# Nanobody recognition of a histidine kinase surface: a case study

The target is a histidine kinase from Geobacteraceae; the sequence shown may be only one of its domains. The binder is a nanobody, and residues are numbered sequentially along each chain.

Target: MINGSSQAVAKVLVMDDDEMVRFVAGETLKRYGFEVEFANDGSQAVEIYREHHLAGAPFAAVILDLNIPGGMGGEEAMKRLLEIDPAAKGYVSSGRTDDPVMMDYQSFGFSGTIEKPYFYLNKERMEAFSKALHGTV

Starting nanobody: EVQLQASGGGLVQPGGSLRLSCAASGITYIPILTSWYRQAPGKQREVVATILIDGVTLYQDSVEGRFTISRDMAKNTVYLQMNSLKPEDTAVYFCNAVYDSDLEDQYWGQGTQVTVSS

This is the structural model for those sequences.
């Protein structure tokens, strides 16, 4: 089952404390062939990521909500993920695109941005996301 | 002023059907998405089904094939048709509509009780 494309199911970790966002993201990602796991804040996301990384089964990507009231948000979570796995692919997620982290995501270590919920509704963006993560490894 | 009115709950035997309605007033355009949530006693609220502005429907795995979300644009109403009901579907059902991308312009209907009991 080995060729220019992986046959293993790619897994995405979604960190968001909003149940509707997790539902839309999760069900949309499943339609594009991903397995999905969830975290409610950055601390949980980092621990889940660490466990999978140590087990030799890293996530293909992590989607990190920028702001989590009362918990670790996406910026700090990404920093910690990169300390665990310098190859971690993180996407910062927000309902607003005008936040400095969203506007300059690369300087914070992110591979891209996700404007929720529109990203998940956009077939072309989802296809590009899926292709990049399932891509020719 | 946007208001959502959820209705259609009731008591039904296992295998039965109910149709929930979520009628919107005070607004003339359709939301980015409308979702049905449910909350069983002692459990966390969960999303059951969502219909997106482009008509795509998404379902929780446990209800896919049994529940159908739809909308009637003329009546500004979203429906949840619930077939083959099971005791585990017993919950208070709520509708929620989101009208902007930063999720601040959203509204909740009052809950409607669905009870599946023999």
């Amino acid at each position: 089952m080995i060729n220019g494309s992986s046959q293993a199911v790619a897994k995405v970790l979604v960190m968001d404390d909003d149940e509707m966002v997790r539902f839309v993201a999760g069900e949309t990602l499943k339609r594009y062939g991903f397995e999905v796991e969830f975290a409610n804040d950055g601390s949980q996301a980092v621990e889940i990521y660490r466990e999978h990384h140590l087990a030799g089964a890293p996530f293909a990507a992590v989607i990190l909500d920028l702001n989590i009231p009362g918990g670790m948000g996406g910026e700090e979570a990404m920093k910690r993920l990169l300390e665990i796995d310098p190859a971690a692919k993180g996407y910062v997620s927000s309902g607003r695109t005008d936040d400095p982290v969203m506007m300059d995501y690369q300087s914070f270590g992110f591979s891209g941005t996700i404007e929720k919920p529109y990203f998940y509704l956009n077939k072309e963006r989802m296809e590009a996301f899926s292709k990049a993560l399932h891509g020719t490894v | 002023e946007v208001q959502l009115q959820a209705s259609g709950g009731g008591l039904v035997q296992p295998g039965g059907s109910l149709r929930l309605s979520c009628a919107a007033s005070g607004i003339t355009y359709i939301p980015i998405l409308t979702s049905w949530y449910r909350q069983a006693p002692g459990k966390q609220r969960e999303v059951v089904a969502t219909i997106l502005i482009d008509g795509v429907t998404l379902y929780q795995d446990s209800v896919e094939g049994r529940f159908t979300i739809s909308r009637d644009m003329a009546k500004n109403t979203v429906y949840l048709q619930m077939n083959s009901l099971k005791p585990e579907d017993t919950a208070v059902y709520f509708c929620n509509a989101v009208y902007d991308s930063d999720l601040e312009d959203q509204y909740w209907g009052q809950g409607t009780q669905v009870t599946v009991s023999s």

Every structure and every binding effect described here was computed, not measured; plausible as they may be, they remain predictions.

## CDR1 against M20 and P117

Trial 1 combined two mutations, L33Q in CDR1 and Y59I in CDR2. In the starting design, which served as the first template, L33 lay against M20 and P117 of the target, while Y59 made only slight contact with the target's F23 and E27. The double mutation is expected to weaken binding by a large margin, and the template was kept. The model gave no reliable placement for the variant, so its new contacts cannot be read. Glutamine is polar where leucine had met a largely nonpolar patch, which may have contributed, but the trial cannot separate L33Q from Y59I.

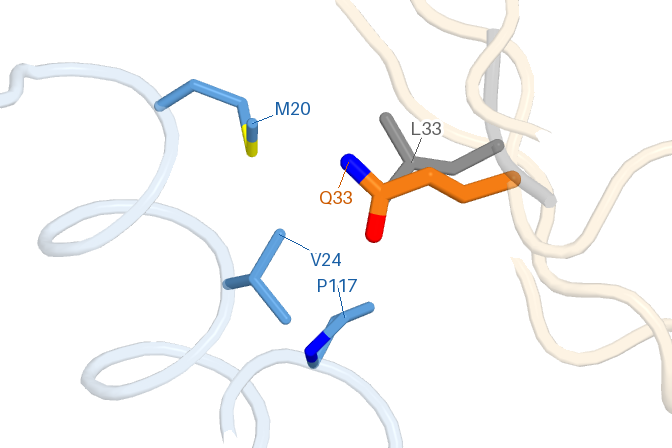
L33Q in close-up, with the old side chain in gray, the new one in orange and the target's M20, V24 and P117 in blue. Here and below, any dashes link polar atoms that lie close in one sampled model; the text counts only contacts that most of the models share.

## The CDR3 tip near Y118 and G95

Trial 2 made the single mutation S101Y in CDR3. S101 had rested against the target's Y118, a small side chain beside a large aromatic one. The S101Y variant is predicted to bind the target worse, and it was dropped. In the model, Y101 only grazed G95, K116, P117 and Y118, and the binder's L58, over in CDR2, lost its contact with the target's R31. The larger side chain probably found no firm seat here, so its extra surface brought little in return.

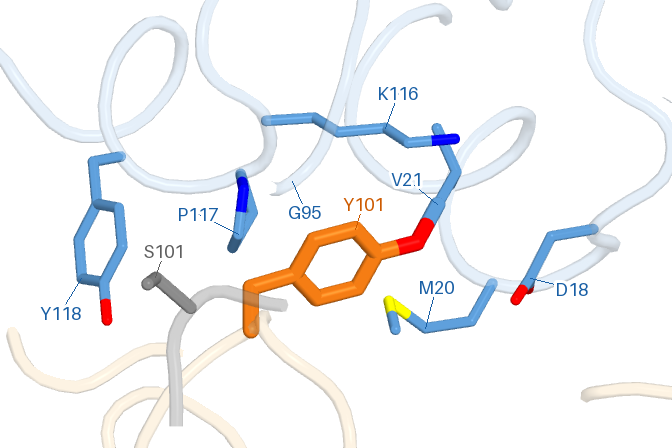
S101Y in close-up, with the target's G95, K116, P117 and Y118 among the residues drawn.

Trial 3 tested three mutations at once on the same template: L33W in CDR1, L58W in CDR2 and D102E in CDR3. L33 touched M20 and P117; L58 sat among F23, V24, E27 and R31; D102 lay against G95. Together, the three mutations likely disfavor complex formation, and strongly so, leaving the template unchanged. No trustworthy pose emerged from which to read contacts. Two tryptophans add a good deal of bulk to positions already in contact with the target, and crowding is a reasonable suspicion, though no single mutation can be blamed.

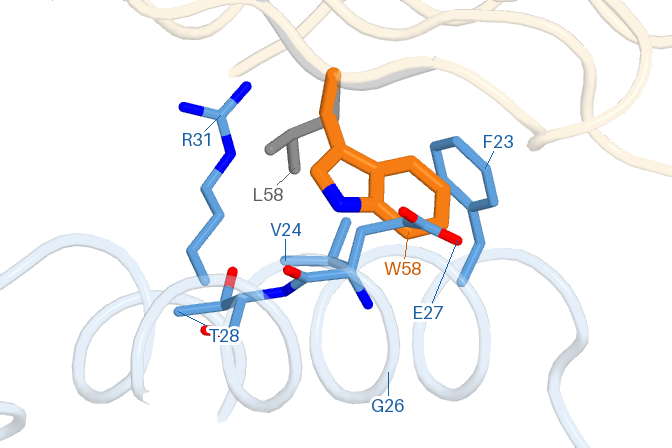
L58W laid onto the earlier design's pose, near the target's F23, V24, E27 and R31.

## CDR2 against the F23–R31 helix

Trial 4 isolated position 58 with L58F. The leucine's neighbors on the target were F23 and V24, which are nonpolar, and E27 and R31, which carry opposite charges. L58F is expected to weaken binding, so leucine stayed in the template. Yet F58 kept all four of those contacts and added one with T28. The contact list therefore does not explain the result; a flat, bulky ring may simply fit this site less well than leucine's compact side chain.

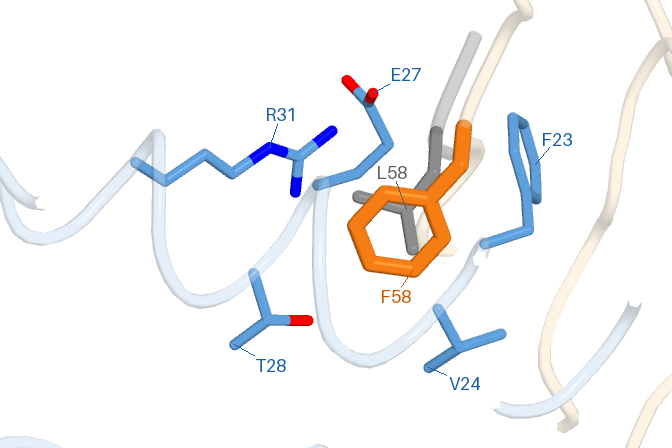
L58F in close-up, with the target's F23, V24, E27, T28 and R31.

Trial 5 returned to the same residue with L58K, exchanging a nonpolar side chain for a long, positively charged one against the same four target residues. The L58K variant is predicted to bind the target far worse, and it was not carried forward. Its position in the complex could not be modelled with confidence, so no new contacts can be described. Lysine gives up leucine's nonpolar character beside F23 and V24 and brings positive charge near R31, a likely cost that the nearby E27 apparently did not repay.

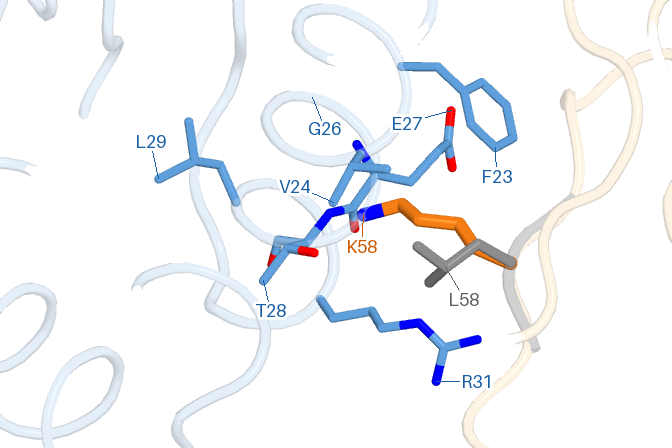
L58K laid onto the earlier design's pose, among the target's F23, V24, E27 and R31.

## CDR1 and CDR2 side by side

Trial 6 paired L33I in CDR1 with Y59F in CDR2. As before, L33 lay on the target's M20 and P117, and Y59 touched F23 and E27 only lightly. The pair likely favors complex formation, and the variant became the new template. I33 met the same two residues as leucine had, and F59 kept the same slight contacts as tyrosine. Since the contacts did not change, they do not account for the gain. The pair did keep position 33 nonpolar and position 59 aromatic, but the share owed to each mutation is unknown.

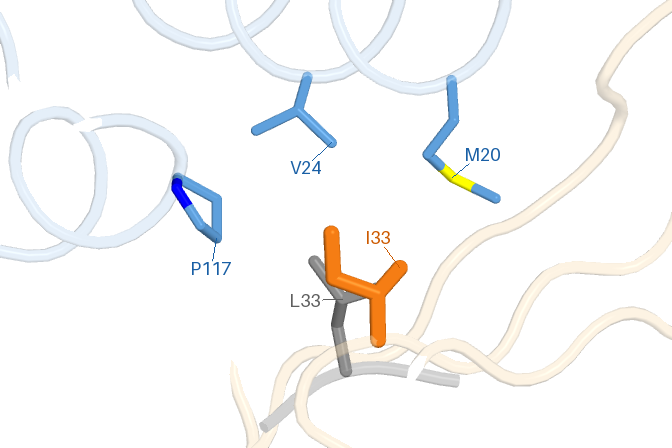
L33I in close-up, beside the target's M20 and P117.

## CDR3 from G95 to D18

Trial 7 tried S101Y again, now on the template carrying I33 and F59. Here S101 did more than before: its side chain formed a hydrogen bond to the backbone of the target's G95, and it also rested on Y118. S101Y is expected to weaken binding in this setting too, and serine was retained. Y101 still lay against Y118, but the hydrogen bond to G95 was gone, and I32 in CDR1 no longer touched Y118. The binder's D102 gained a salt bridge with the target's R96. That new charge pair seemingly did not make up for what was lost.

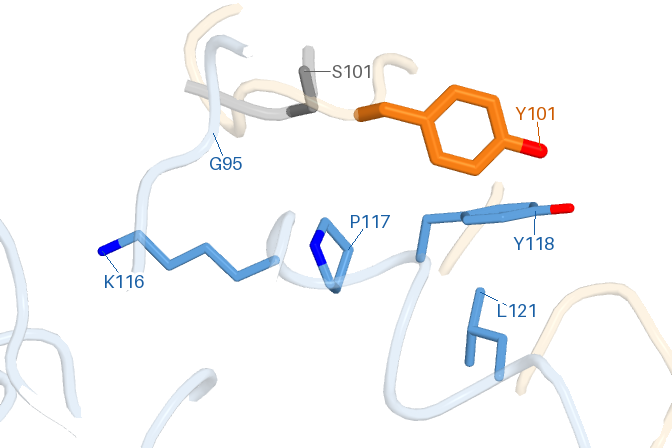
S101Y on the template with I33 and F59, near the target's G95 and Y118.

Trial 8 moved to the far end of CDR3 with Q106R. Q106 had made a hydrogen bond to D18, an acidic residue on the target. The Q106R variant is predicted to bind the target better, and it became the template. R106 formed a salt bridge with D18, while D102 came to lie against R96 and S101 gave up its hydrogen bond to the backbone of G95. The likeliest reason for the gain is charge: a positive side chain suits an acidic partner better than a neutral one does.

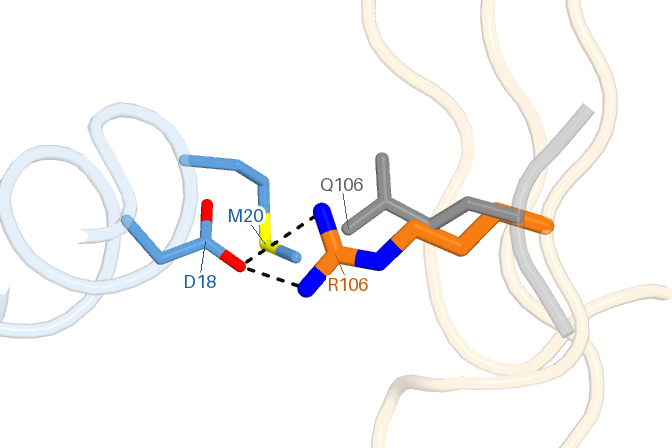
Q106R in close-up, facing the target's D18 and M20.

## CDR2 over F23

Trial 9 changed T50 to valine. T50, in CDR2, rested against the target's F23. T50V likely leaves complex formation unaffected, so the template did not change. V50 kept the contact with F23. The two side chains are close in size, and trading threonine's hydroxyl for a methyl group seems to have mattered little beside this aromatic residue.

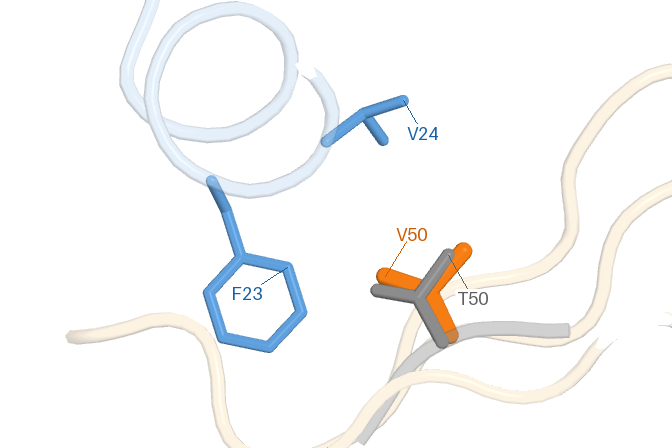
T50V in close-up, with the target's F23 and V24.

## CDR3 facing R96 and Y118

Trial 10 placed two arginines side by side, S101R and D102R. In the template, S101 touched Y118 and D102 lay against R96. The double mutation is expected to leave binding about as it was, and it was not carried forward. R101 kept its contact with Y118 and formed a salt bridge with the target's E115, while R102 stayed against R96 despite sharing its positive charge. An attraction at one position may have offset a repulsion at the other, though the two were not tested separately.

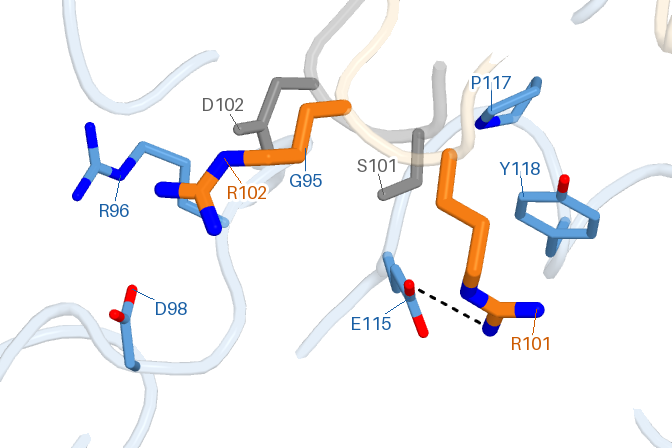
S101R and D102R in close-up, near the target's R96, E115 and Y118.

Trial 11 spread three mutations over the three loops: I32F in CDR1, T57S in CDR2 and D102Y in CDR3. I32 lay on the target's Y118, T57 made a hydrogen bond to R31 through its own backbone, and D102 rested against R96. The triple variant is predicted to bind neither better nor worse, and the template stood. All three contacts survived: F32 on Y118, the backbone bond from S57 to R31, and Y102 on R96. The unchanged contacts fit the flat result, although small opposing effects could be hidden within it.

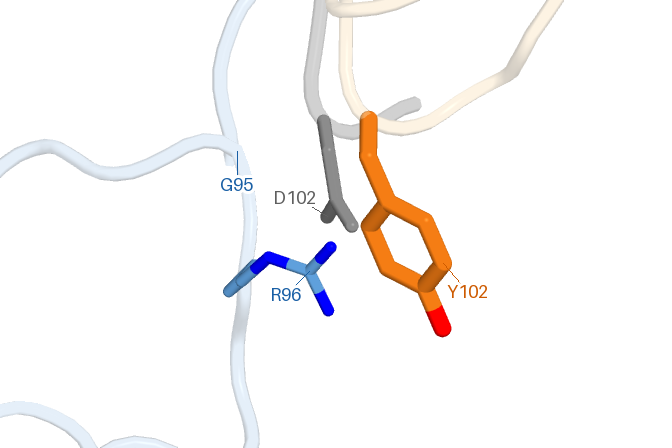
D102Y in close-up, with the target's G95 and R96.

## CDR1 and CDR2 around M20, F23 and R31

Trial 12 joined S35H in CDR1 to T50R and V56I in CDR2. S35 made slight contact with the target's M20, T50 rested on F23, and V56 just reached R31. This combination likely disfavors complex formation to a large degree, and it was rejected. No pose was reliable enough to show where the new side chains went. Histidine and arginine are both much larger than the residues they replaced, and arginine adds a charge beside F23; either could have done harm, but the trial does not say which.

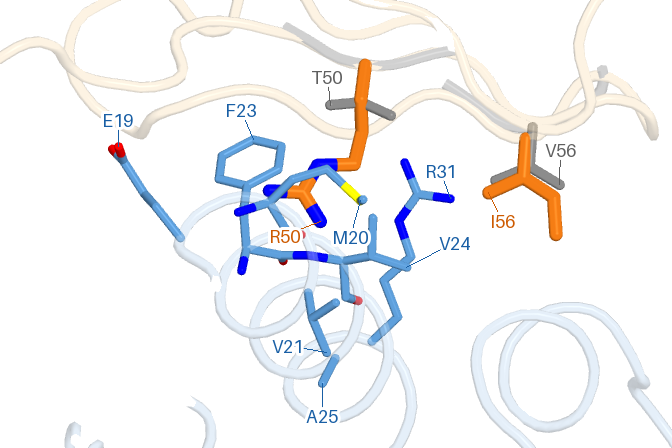
T50R and V56I laid onto the earlier design's pose, near the target's F23 and R31.

Trial 13 took V56I alone. The template's V56 had only a slight contact with R31. V56I is expected to leave binding as it is, and valine was kept. I56 made the same slight contact. One extra carbon at the margin of the interface apparently changed little, which suggests that the large loss in trial 12 needed S35H, T50R or both.

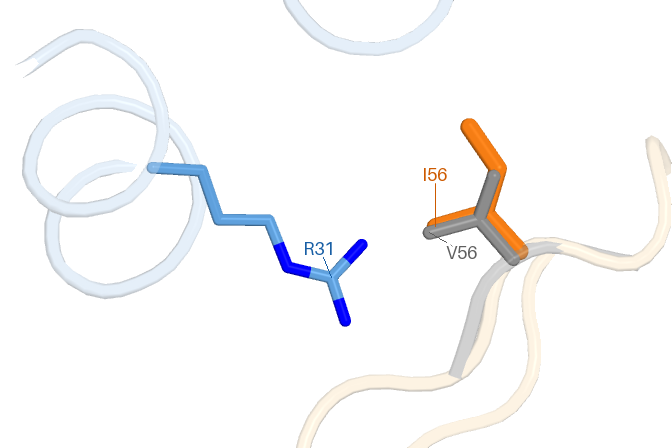
V56I in close-up, beside the target's R31.

## CDR3 across D18, K116 and Y118

Trial 14 combined V56I with two CDR3 mutations, S101Y and L103Q. V56 grazed R31, S101 touched Y118, and L103 lay against K116 and P117. The triple variant is predicted to bind the target better, and it replaced the template. Y101 now made a hydrogen bond to D18, a backbone hydrogen bond to Y118, and contacts with M20, V21, G95, K116, P117 and Y118. Neither I56 nor Q103 held a steady contact with the target, and D102 left R96. Tyrosine, both aromatic and polar, probably suits this mixed surface once it can settle there. L103Q may have helped by giving up the contacts with K116 and P117 that Y101 took over, but it was never tested alone.

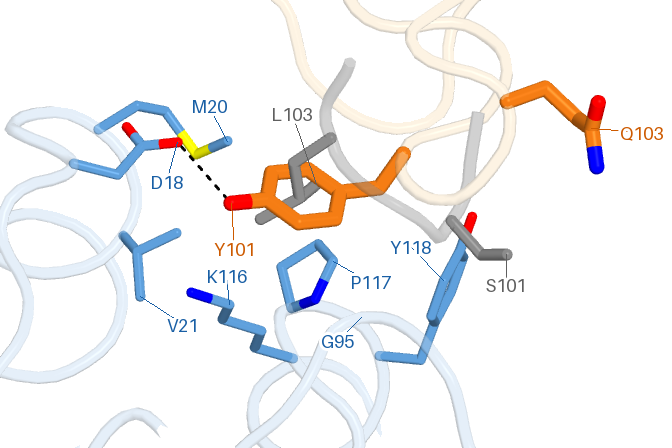
S101Y and L103Q in close-up, around the target's D18, M20, K116, P117 and Y118.

Trial 15 probed the new residue with Y101Q, putting at risk all the contacts just described. Y101Q likely disfavors complex formation, with a large predicted loss, so tyrosine stayed. Q101 only brushed G95, K116 and P117, and both hydrogen bonds disappeared. Glutamine is polar but has no aromatic ring, which probably left it unable to replace tyrosine's broad contact.

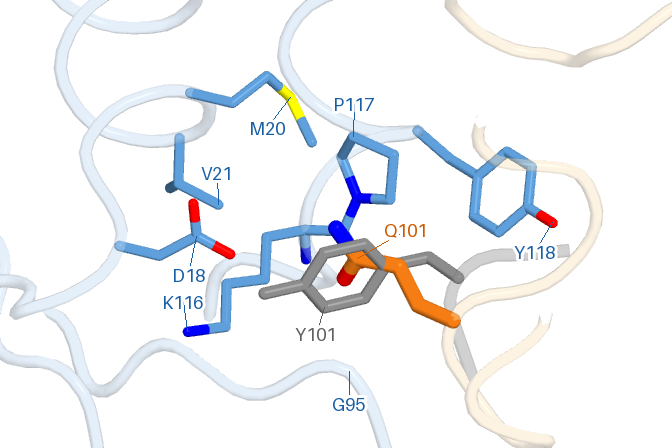
Y101Q in close-up, with the target's D18, G95, K116, P117 and Y118.

## The assembled interface

The best design overall was the variant from trial 14, which carries L33I, V56I, Y59F, S101Y, L103Q and Q106R relative to the start. It is predicted to bind far better than the starting nanobody, though its modelled interface is only moderately confident.

Final nanobody: EVQLQASGGGLVQPGGSLRLSCAASGITYIPIITSWYRQAPGKQREVVATILIDGITLFQDSVEGRFTISRDMAKNTVYLQMNSLKPEDTAVYFCNAVYDYDQEDRYWGQGTQVTVSS

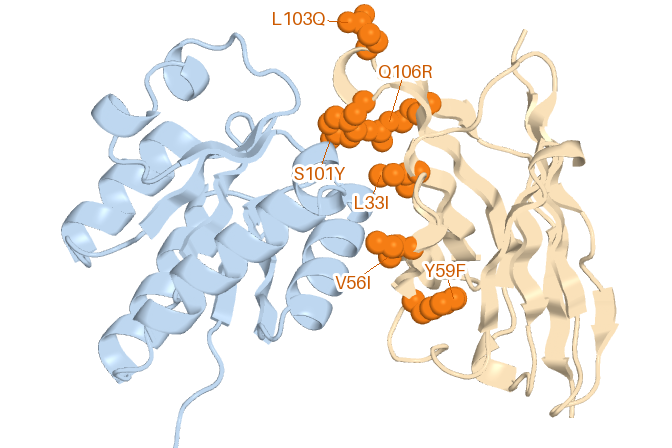
The whole final complex, with the target in pale blue, the binder in pale orange and the side chains that differ from the start as orange spheres.

## What this target wants from a binder

The predictions favor a nonpolar core with polar and charged contacts on the CDR3 side. At position 33, facing M20 and P117, they favor a branched nonpolar residue such as isoleucine or leucine; glutamine and tryptophan appeared only in combinations that fared far worse. At position 58, against F23, V24 and E27, leucine is the clear preference: phenylalanine was predicted to be worse and lysine far worse, each tested alone.

In CDR3, arginine at 106 suits the acidic D18. Tyrosine at 101 can anchor the loop across D18, G95, K116, P117 and Y118, but its value depended on its surroundings: it was predicted to be harmful twice with leucine at 103 and strongly needed once glutamine was there. The two positions are best designed together.

Other positions were more forgiving. Threonine or valine served equally at 50, and valine or isoleucine at 56, while arginine at 50 remains suspect because it was tested only alongside other mutations. Position 102 tolerated aspartate, arginine and tyrosine in combinations tested before tyrosine was in place at 101. What the predictions advise against most clearly is charge at position 58 and the loss of tyrosine from 101 in the final design.